# Design review: a minibinder for a FAS1-like dehydratase domain

The starting design was a 78-residue minibinder that sat against a bacterial FAS1-like dehydratase domain-containing protein, pairing a strand with the target's sheet and resting helices against its helical surface.

Target sequence: MIDRSFIGHVFDPFTVEVEKGRIRFFARTIGETNPVFTDEAAARAAGYASLPLPPTQLFCLEMDGPDPFLFFNRLGLDFARLLHGEQSFAYQRVVCAGERLTFTQTVADIYDKKNGALEFVLRETAVDDEAGRRVADLKSTLVIRNG

Starting binder sequence: GEVDVDIDMDEVDMDRIRRIVKEYALRFYGVSEEEAEEYAEKDGIFMAIAIEALINDANRALDEDPDVDEIRIRNLNV

Folding the sequences together gives this model.
């Protein structure tokens, strides 16, 4: 059973730069053909300061921290039993390449169902820009199968 | 407005997803080919969900509704 005393724990924040190369690479890898995501001139013509970051790519940037597995290892989560149950992105604005974003992860809740056969960890992540303004809130529901 | 995306992992092309996760790990995590392959086989669940959401998000943002400000992705197999 996961230690419930972690509820409310806040991890040290980390900062990630939104890089054009990552946006381009991911777009090409997944077969995205809209030139907004690969051609900076097309992005600027559409009204963006540079290549726009798809809001859901914030999940990938969250894994770009200095220790992408710290959250899981600190809680003692067994990857062999781990499923991602839900992911949400609530965003205030489009973020573009060249911005620097700070991610702050919190253990919002830990609970179980079916008498501990399923355990749940809710991670909330605040994403702030360099001015300290909130640009997004991420939520991940991790499911651990113990049975 | 909110967009909900439900993913049935049994219908996901996992070979395609593993290739994407391997390419990402090689490029951005500084790991060997063998390590990237192992990552794609064992640790790719989050990337599989993120990739499916990113494809849907990009298409939806262009075609449907510029007023969407929340996206929720749910694994139907949990």
């Amino acid at each position: 059973m996961i230690d419930r005393s972690f509820i409310g724990h806040v991890f040290d924040p980390f900062t990630v730069e939104v890089e054009k190369g990552r946006i381009r690479f991911f777009a090409r890898t997944i077969g995205e053909t809209n030139p907004v995501f690969t051609d900076e001139a097309a992005a600027r013509a559409a009204g963006y300061a540079s290549l726009p970051l798809p809001p859901t790519q914030l999940f990938c940037l969250e894994m770009d921290g200095p220790d992408p597995f710290l959250f899981f290892n600190r809680l003692g989560l067994d990857f062999a039993r781990l499923l991602h149950g839900e992911q949400s992105f609530a965003y205030q604005r489009v973020v573009c390449a060249g911005e620097r974003l700070t991610f702050t992860q919190t253990v919002a809740d830990i609970y179980d169902k079916k008498n501990g056969a399923l355990e749940f960890v809710l991670r909330e992540t605040a994403v702030d820009d360099e001015a300290g303004r909130r640009v997004a809130d991420l939520k991940s529901t991790l499911v651990i199968r113990n049975g | 407005g909110e967009v909900d995306v439900d993913i049935d992992m049994d219908e996901v092309d996992m070979d395609r997803i593993r290739r994407i996760v391997k390419e990402y790990a090689l490029r951005f995590y500084g790991v060997s080919e063998e390590e990237a392959e192992e990552y794609a086989e064992k640790d790719g669940i989050f990337m599989a969900i993120a990739i499916e959401a990113l494809i849907n998000d990009a298409n939806r943002a262009l075609d449907e509704d510029p007023d969407v400000d929340e996206i929720r992705i749910r694994n139907l197999n949990v």

The binder's second strand and the loop before it formed a ladder of backbone hydrogen bonds, joining binder D69, I71, I73 and N75 to target Y91, F89, Q87 and G85, respectively. Binder V78 lay against target L83, G85 and V143. The first helix covered target R22, F25, T29 and C60, while Y39 on the second helix met target F69.

Nothing was measured in the laboratory: all structures and binding outcomes were computed. Each round mutated the best design so far, called the reference, and was judged against it.

## Round 1: I49T and R74A

The I49T and R74A variant was, by the model's reckoning, a far weaker binder than the reference. Binder I49, on the second helix, had made no consistent target contact, and R74, on the pairing strand, had only grazed target G85 and E86. The variant could not be placed reliably, so the contacts did not explain the loss or single out either mutation.

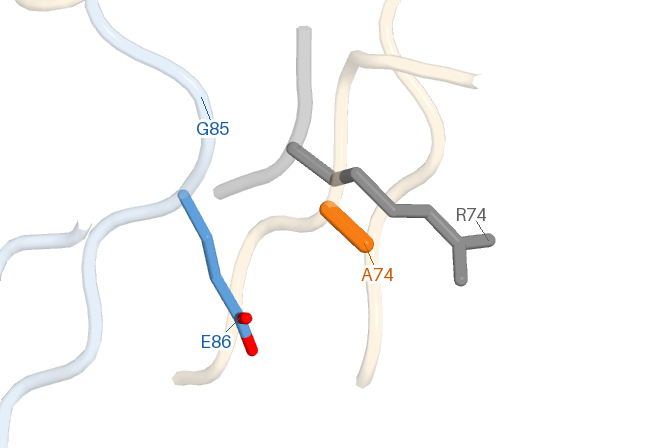
R74A beside target G85 and E86, with the old side chain gray, the new one orange and target residues blue, as in every close-up. In every panel, a dashed line is a polar contact in that particular model; the text counts only contacts that most of the models share.

## Round 2: E23L and R74E

With E23L and R74E, predicted binding suffered severely. Binder E23, on the first helix, had rested against target F25, and again no dependable pose emerged. Both this round and the last removed R74, suggesting that its positive charge mattered near acidic target E86, although neither tested it alone.

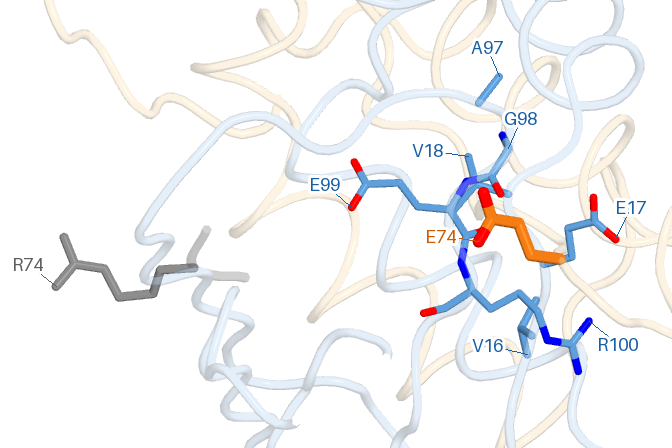
R74E with the variant overlaid on the earlier design's pose, showing target V16 to V18 and A97 to R100.

## Round 3: I49L and L62I

In the I49L and L62I variant, the modelled bond with the target was about as strong as in the reference, which was retained. Neither position had engaged the target consistently. Afterward, binder L49 brushed target C60 and I62, on the third helix, brushed target Y91, apparently too lightly to matter.

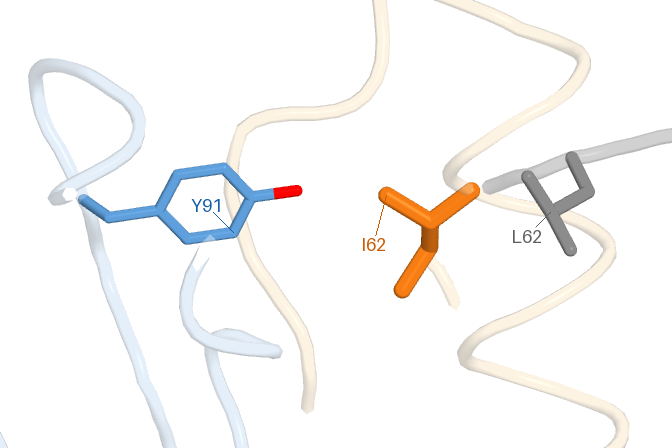
L62I near target Y91, with the old binder overlaid on the new pose.

## Round 4: D43F and D63L

Together, D43F and D63L greatly increased the binder's predicted affinity, and both were carried into the new reference. On the second helix, D43 had scarcely reached target F79, whereas F43 nestled among target M63, P68, F69, F72 and F79. On the third helix, position 63 went from no lasting contact to packing against target F37, P55 and V94.

Both patches were nonpolar, and aspartate is costly to bury, so hydrophobic side chains probably suited them better. Each mutation's share of the gain remained unknown.

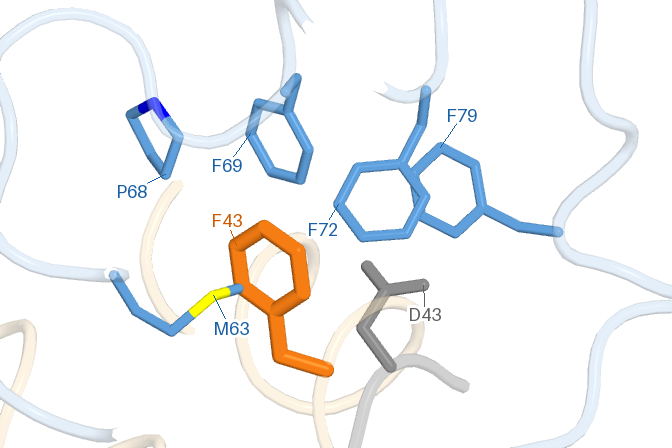
D43F among target M63, P68, F69, F72 and F79.

## Round 5: F28D and A50L

Once F28D and A50L were in the sequence, computed affinity was far lower, and neither was kept. Binder F28, on the first helix, had covered target G21, R22 and F25, but aspartate retained only R22. On the second helix, A50 had lightly touched target T56, F59 and C60, while leucine pressed against target F59 and F89. Lost aromatic packing, crowding at position 50, or both could have been responsible.

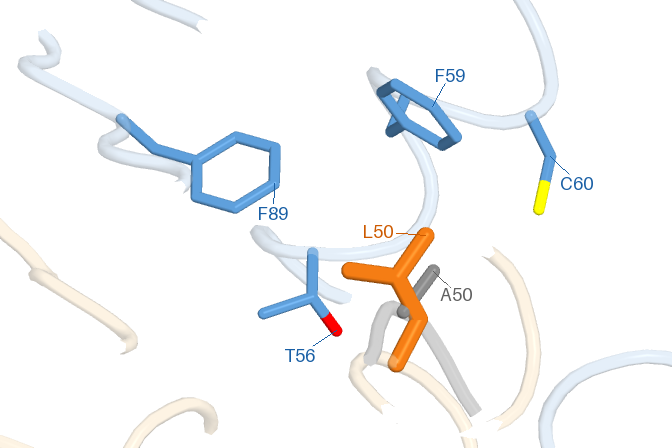
A50L with target T56, F59, C60 and F89.

## Round 6: N59H

N59H yielded a binder predicted to grip the target less firmly than the reference, and it was dropped. On the third helix, N59 had fitted against target P54, P55 and T56, hydrogen bonding to both the backbone and side chain of T56. Histidine kept the P55 contact and bonded to target E32 instead. The larger ring probably could not reproduce the small amide's fit.

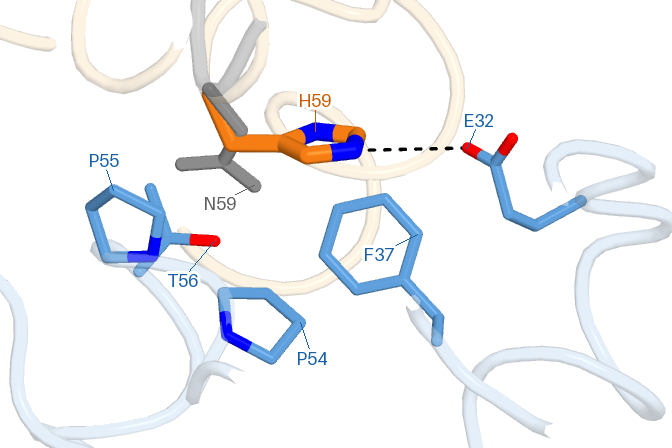
N59H with target E32, F37, P54, P55 and T56.

## Round 7: I45Q and I51M

The I45Q and I51M variant was, in the model's estimate, about as good a binder as the reference, which stayed in place. Both mutations lay on the second helix. Q45 preserved the packing against target L83 and added hydrogen bonds to the backbone of target L82 and H84, while M51 reached target I30 as well as F26. Losses elsewhere, including binder Y24 and L54 leaving target F26, may have offset these additions.

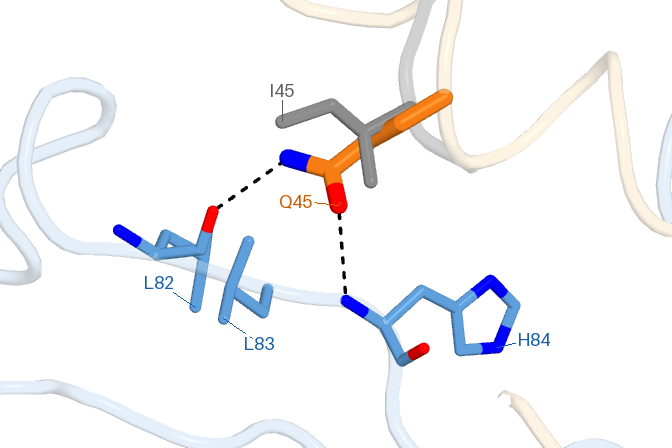
I45Q beside target L82, L83 and H84.

## Round 8: F46T and L63V

With F46T and L63V, modelled binding suffered, and the pair was set aside. Binder F46, on the second helix, had contacted target F59, F72, L82, H84 and L142. Threonine packed only against target F72 and F79, with a backbone hydrogen bond to H84. V63 left the patch of target F37, P55 and V94 for target Y48. Both smaller side chains plausibly buried less nonpolar surface, but their effects were not separated.

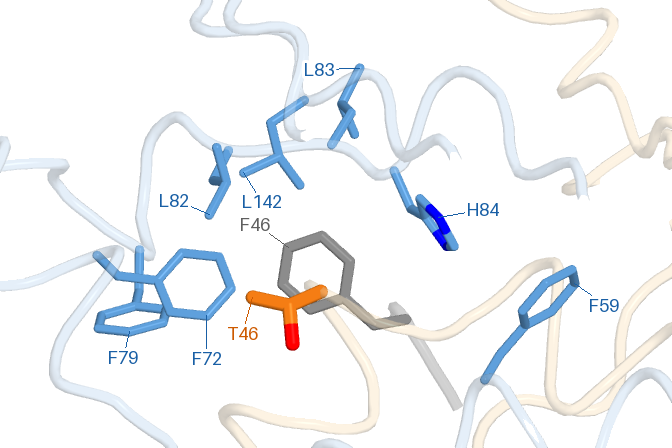
F46T among target F59, F72, F79, L82, H84 and L142.

## Round 9: Y29R

In the Y29R variant, predicted binding was about as strong as in the reference, which was unchanged. Binder Y29, in the loop after the first helix, had packed against and hydrogen bonded to target D64. Arginine formed a salt bridge with D64, bonded to the backbone of target D64 and G65, and touched target P68. The cost of stripping water from charged groups may have cancelled the added attraction.

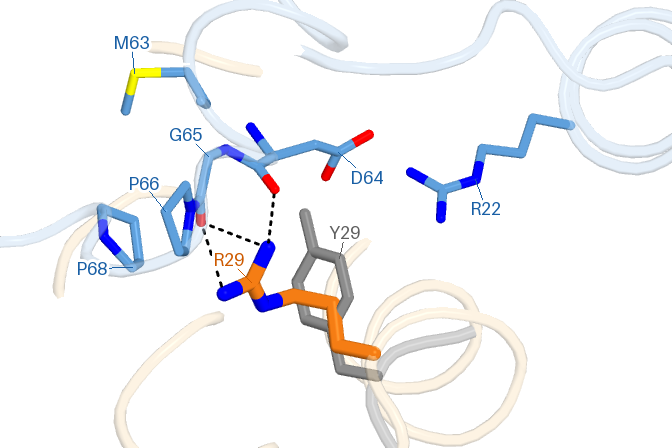
Y29R with target R22, D64, G65 and P68.

## Round 10: Y29E and I71V

Y29E and I71V sharply decreased the binder's computed affinity and were discarded. E29 formed a salt bridge with target R22, but put a negative charge beside target D64, formerly a hydrogen bond partner. On the pairing strand, V71 kept the backbone bond to target F89 but lost isoleucine's contact with target T56. Repulsion and poorer packing were both plausible causes.

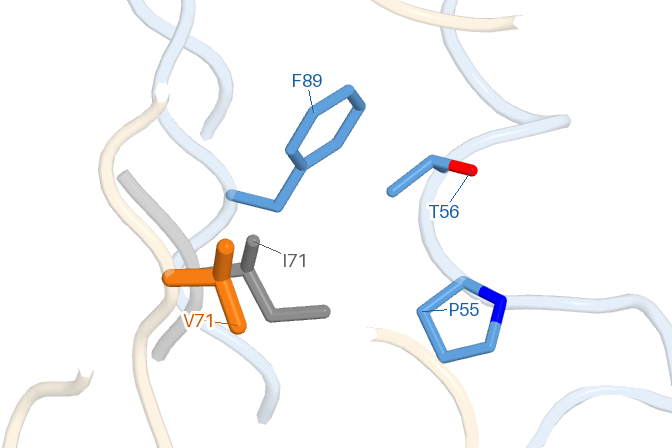
I71V near target P55, T56 and F89.

## Round 11: K42Y

Once K42Y was introduced, expected affinity was lower, so lysine stayed. At this second-helix position, both side chains lay against target F69 and F79. Binder Y39 lost its contact with target P68, but binder F46 and M47 gained contacts, leaving no clear explanation for the decline.

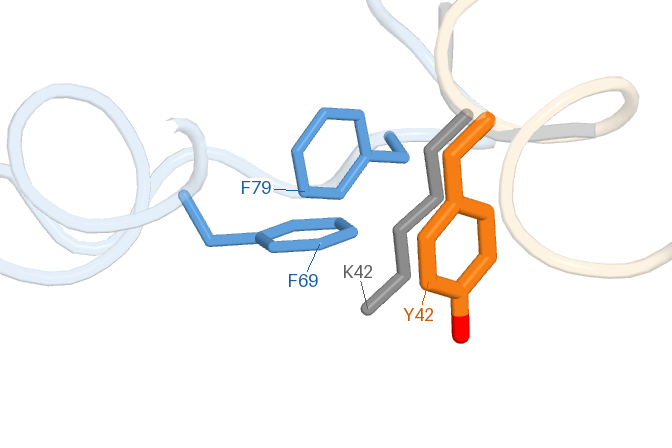
K42Y beside target F69 and F79.

## Round 12: D69G

D69G produced a binder modelled to hold the target far less firmly, and it was not kept. The backbone hydrogen bond from this loop position to target Y91 survived, so the local contacts did not explain the drop. Glycine's flexibility may have loosened the entry to the pairing strand.

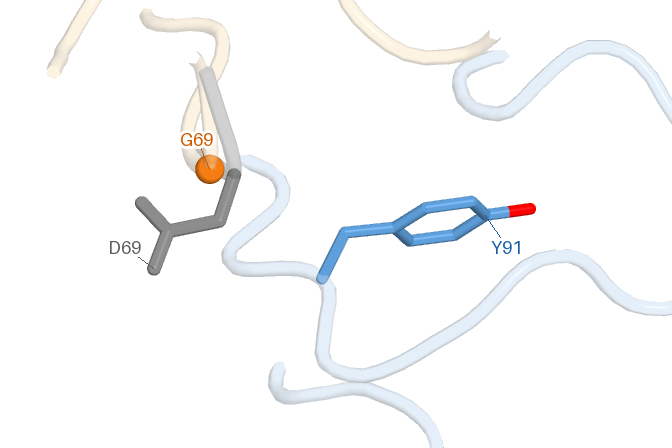
D69G beside target Y91.

## Round 13: Y29A and K42R

The Y29A and K42R variant was, according to the model, a weaker binder than the reference and went no further. Alanine gave up tyrosine's hydrogen bond and packing with target D64, while R42 contacted target F69 and F79 as lysine had. The lost D64 interaction seemed the likelier cause, though neither mutation was tried alone.

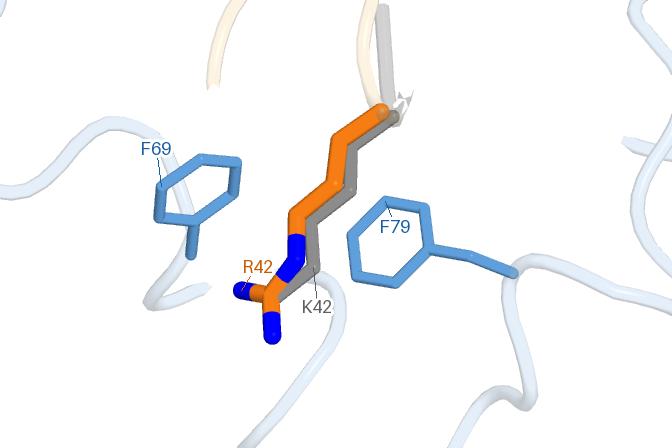
K42R beside target F69 and F79.

## Round 14: Y29R and L54G

With Y29R and L54G, predicted binding improved, and the pair entered the reference. R29 again engaged target D64, G65 and P68. On the second helix, L54 had packed against target F26, P54 and Q57, whereas glycine only skimmed target I30 and T56. Elsewhere, binder E23 gained a salt bridge with target R28, and binder E38 met target F69.

Because Y29R alone had been neutral, the gain appeared to need L54G, by itself or together with the arginine. Removing the leucine's bulk may have let the helices settle more favorably.

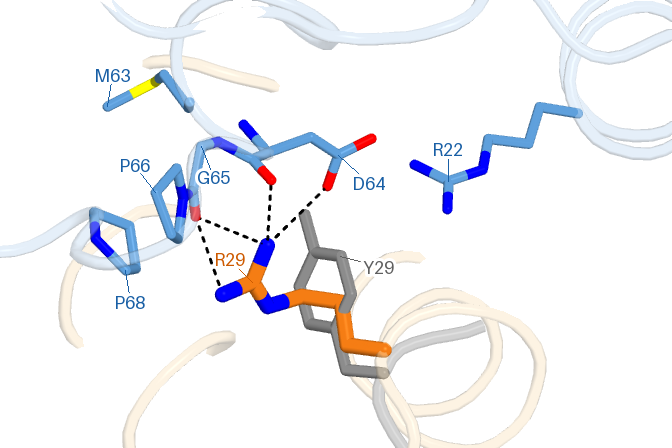
Y29R alongside target R22, M63, D64, G65, P66 and P68.

## Round 15: D69N

In the D69N variant, the computed bond with the target was about as strong as in the reference, so aspartate remained. Asparagine preserved the backbone hydrogen bond to target Y91. Read beside D69G, this suggested that the charge was dispensable and that a side chain helped the loop hold its shape.

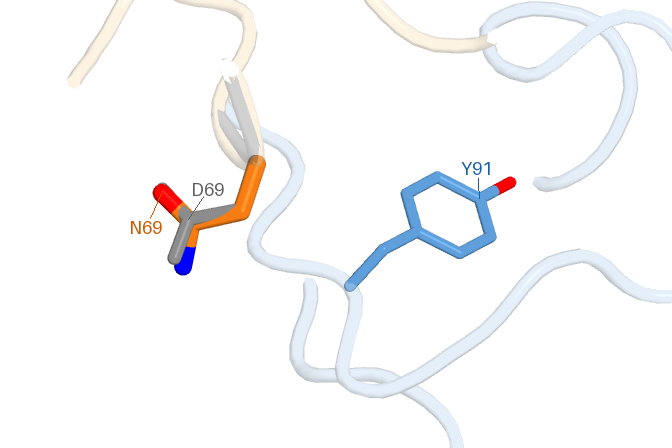
D69N beside target Y91.

## Round 16: I49L

I49L did not appreciably alter the binder's predicted affinity and was not adopted. In this reference, binder I49 rested against target H84, and leucine did the same. As in round 3, these similarly sized hydrophobic residues seemed interchangeable here.

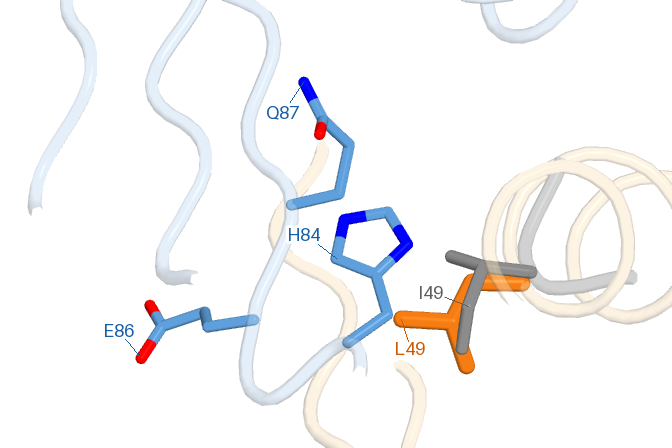
I49L with target H84, E86 and Q87.

## Round 17: M47W

Once M47W was in the sequence, modelled affinity was higher, and the variant became the reference. On the second helix, methionine had contacted target C60 and M63. Tryptophan kept both and extended to target F26, while binder Y39 gained packing against target M63. The broad ring probably covered nonpolar surface that methionine could not reach.

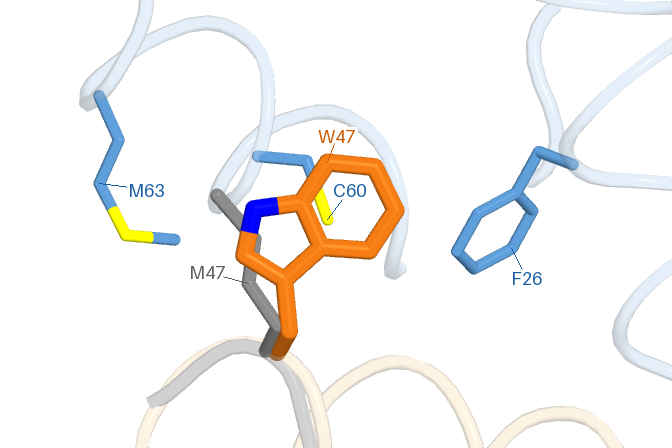
M47W among target F26, C60 and M63.

## The best design and what the target wants

The round 17 design ranked best overall and was predicted to bind far better than the start. It carried Y29R, D43F, M47W, L54G and D63L.

Final binder sequence: GEVDVDIDMDEVDMDRIRRIVKEYALRFRGVSEEEAEEYAEKFGIFWAIAIEAGINDANRALLEDPDVDEIRIRNLNV

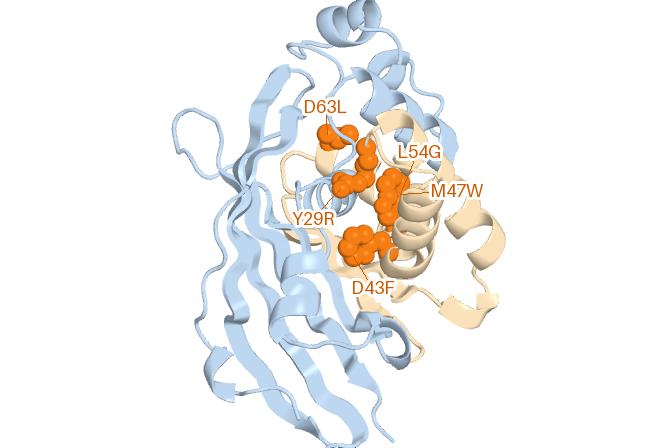
The whole final complex, with the target pale blue, the binder pale orange and side chains that differ from the start as orange spheres.

The predictions favored a binder that kept its backbone pairing with the target strand from G85 to Y91 and filled the neighboring nonpolar surfaces. Aromatic binder residues F43, F46 and W47 covered the region around target F26, F59, M63 and F72, while binder F28 met target F25 and binder L63 met target F37, P55 and V94. The preferred polar contacts joined binder N59 to target T56 and binder R29 to target D64, the latter accompanied by glycine at binder position 54. Binder position 49 accepted isoleucine or leucine, and position 69 aspartate or asparagine.

The predictions disfavored tyrosine at binder position 42, histidine at 59 and especially glycine at 69. Less certainly, because the mutations came in pairs, they also argued against replacing R74, placing acidic residues at 28 or 29, enlarging A50, or trimming the side chains at 29, 46, 63 and 71.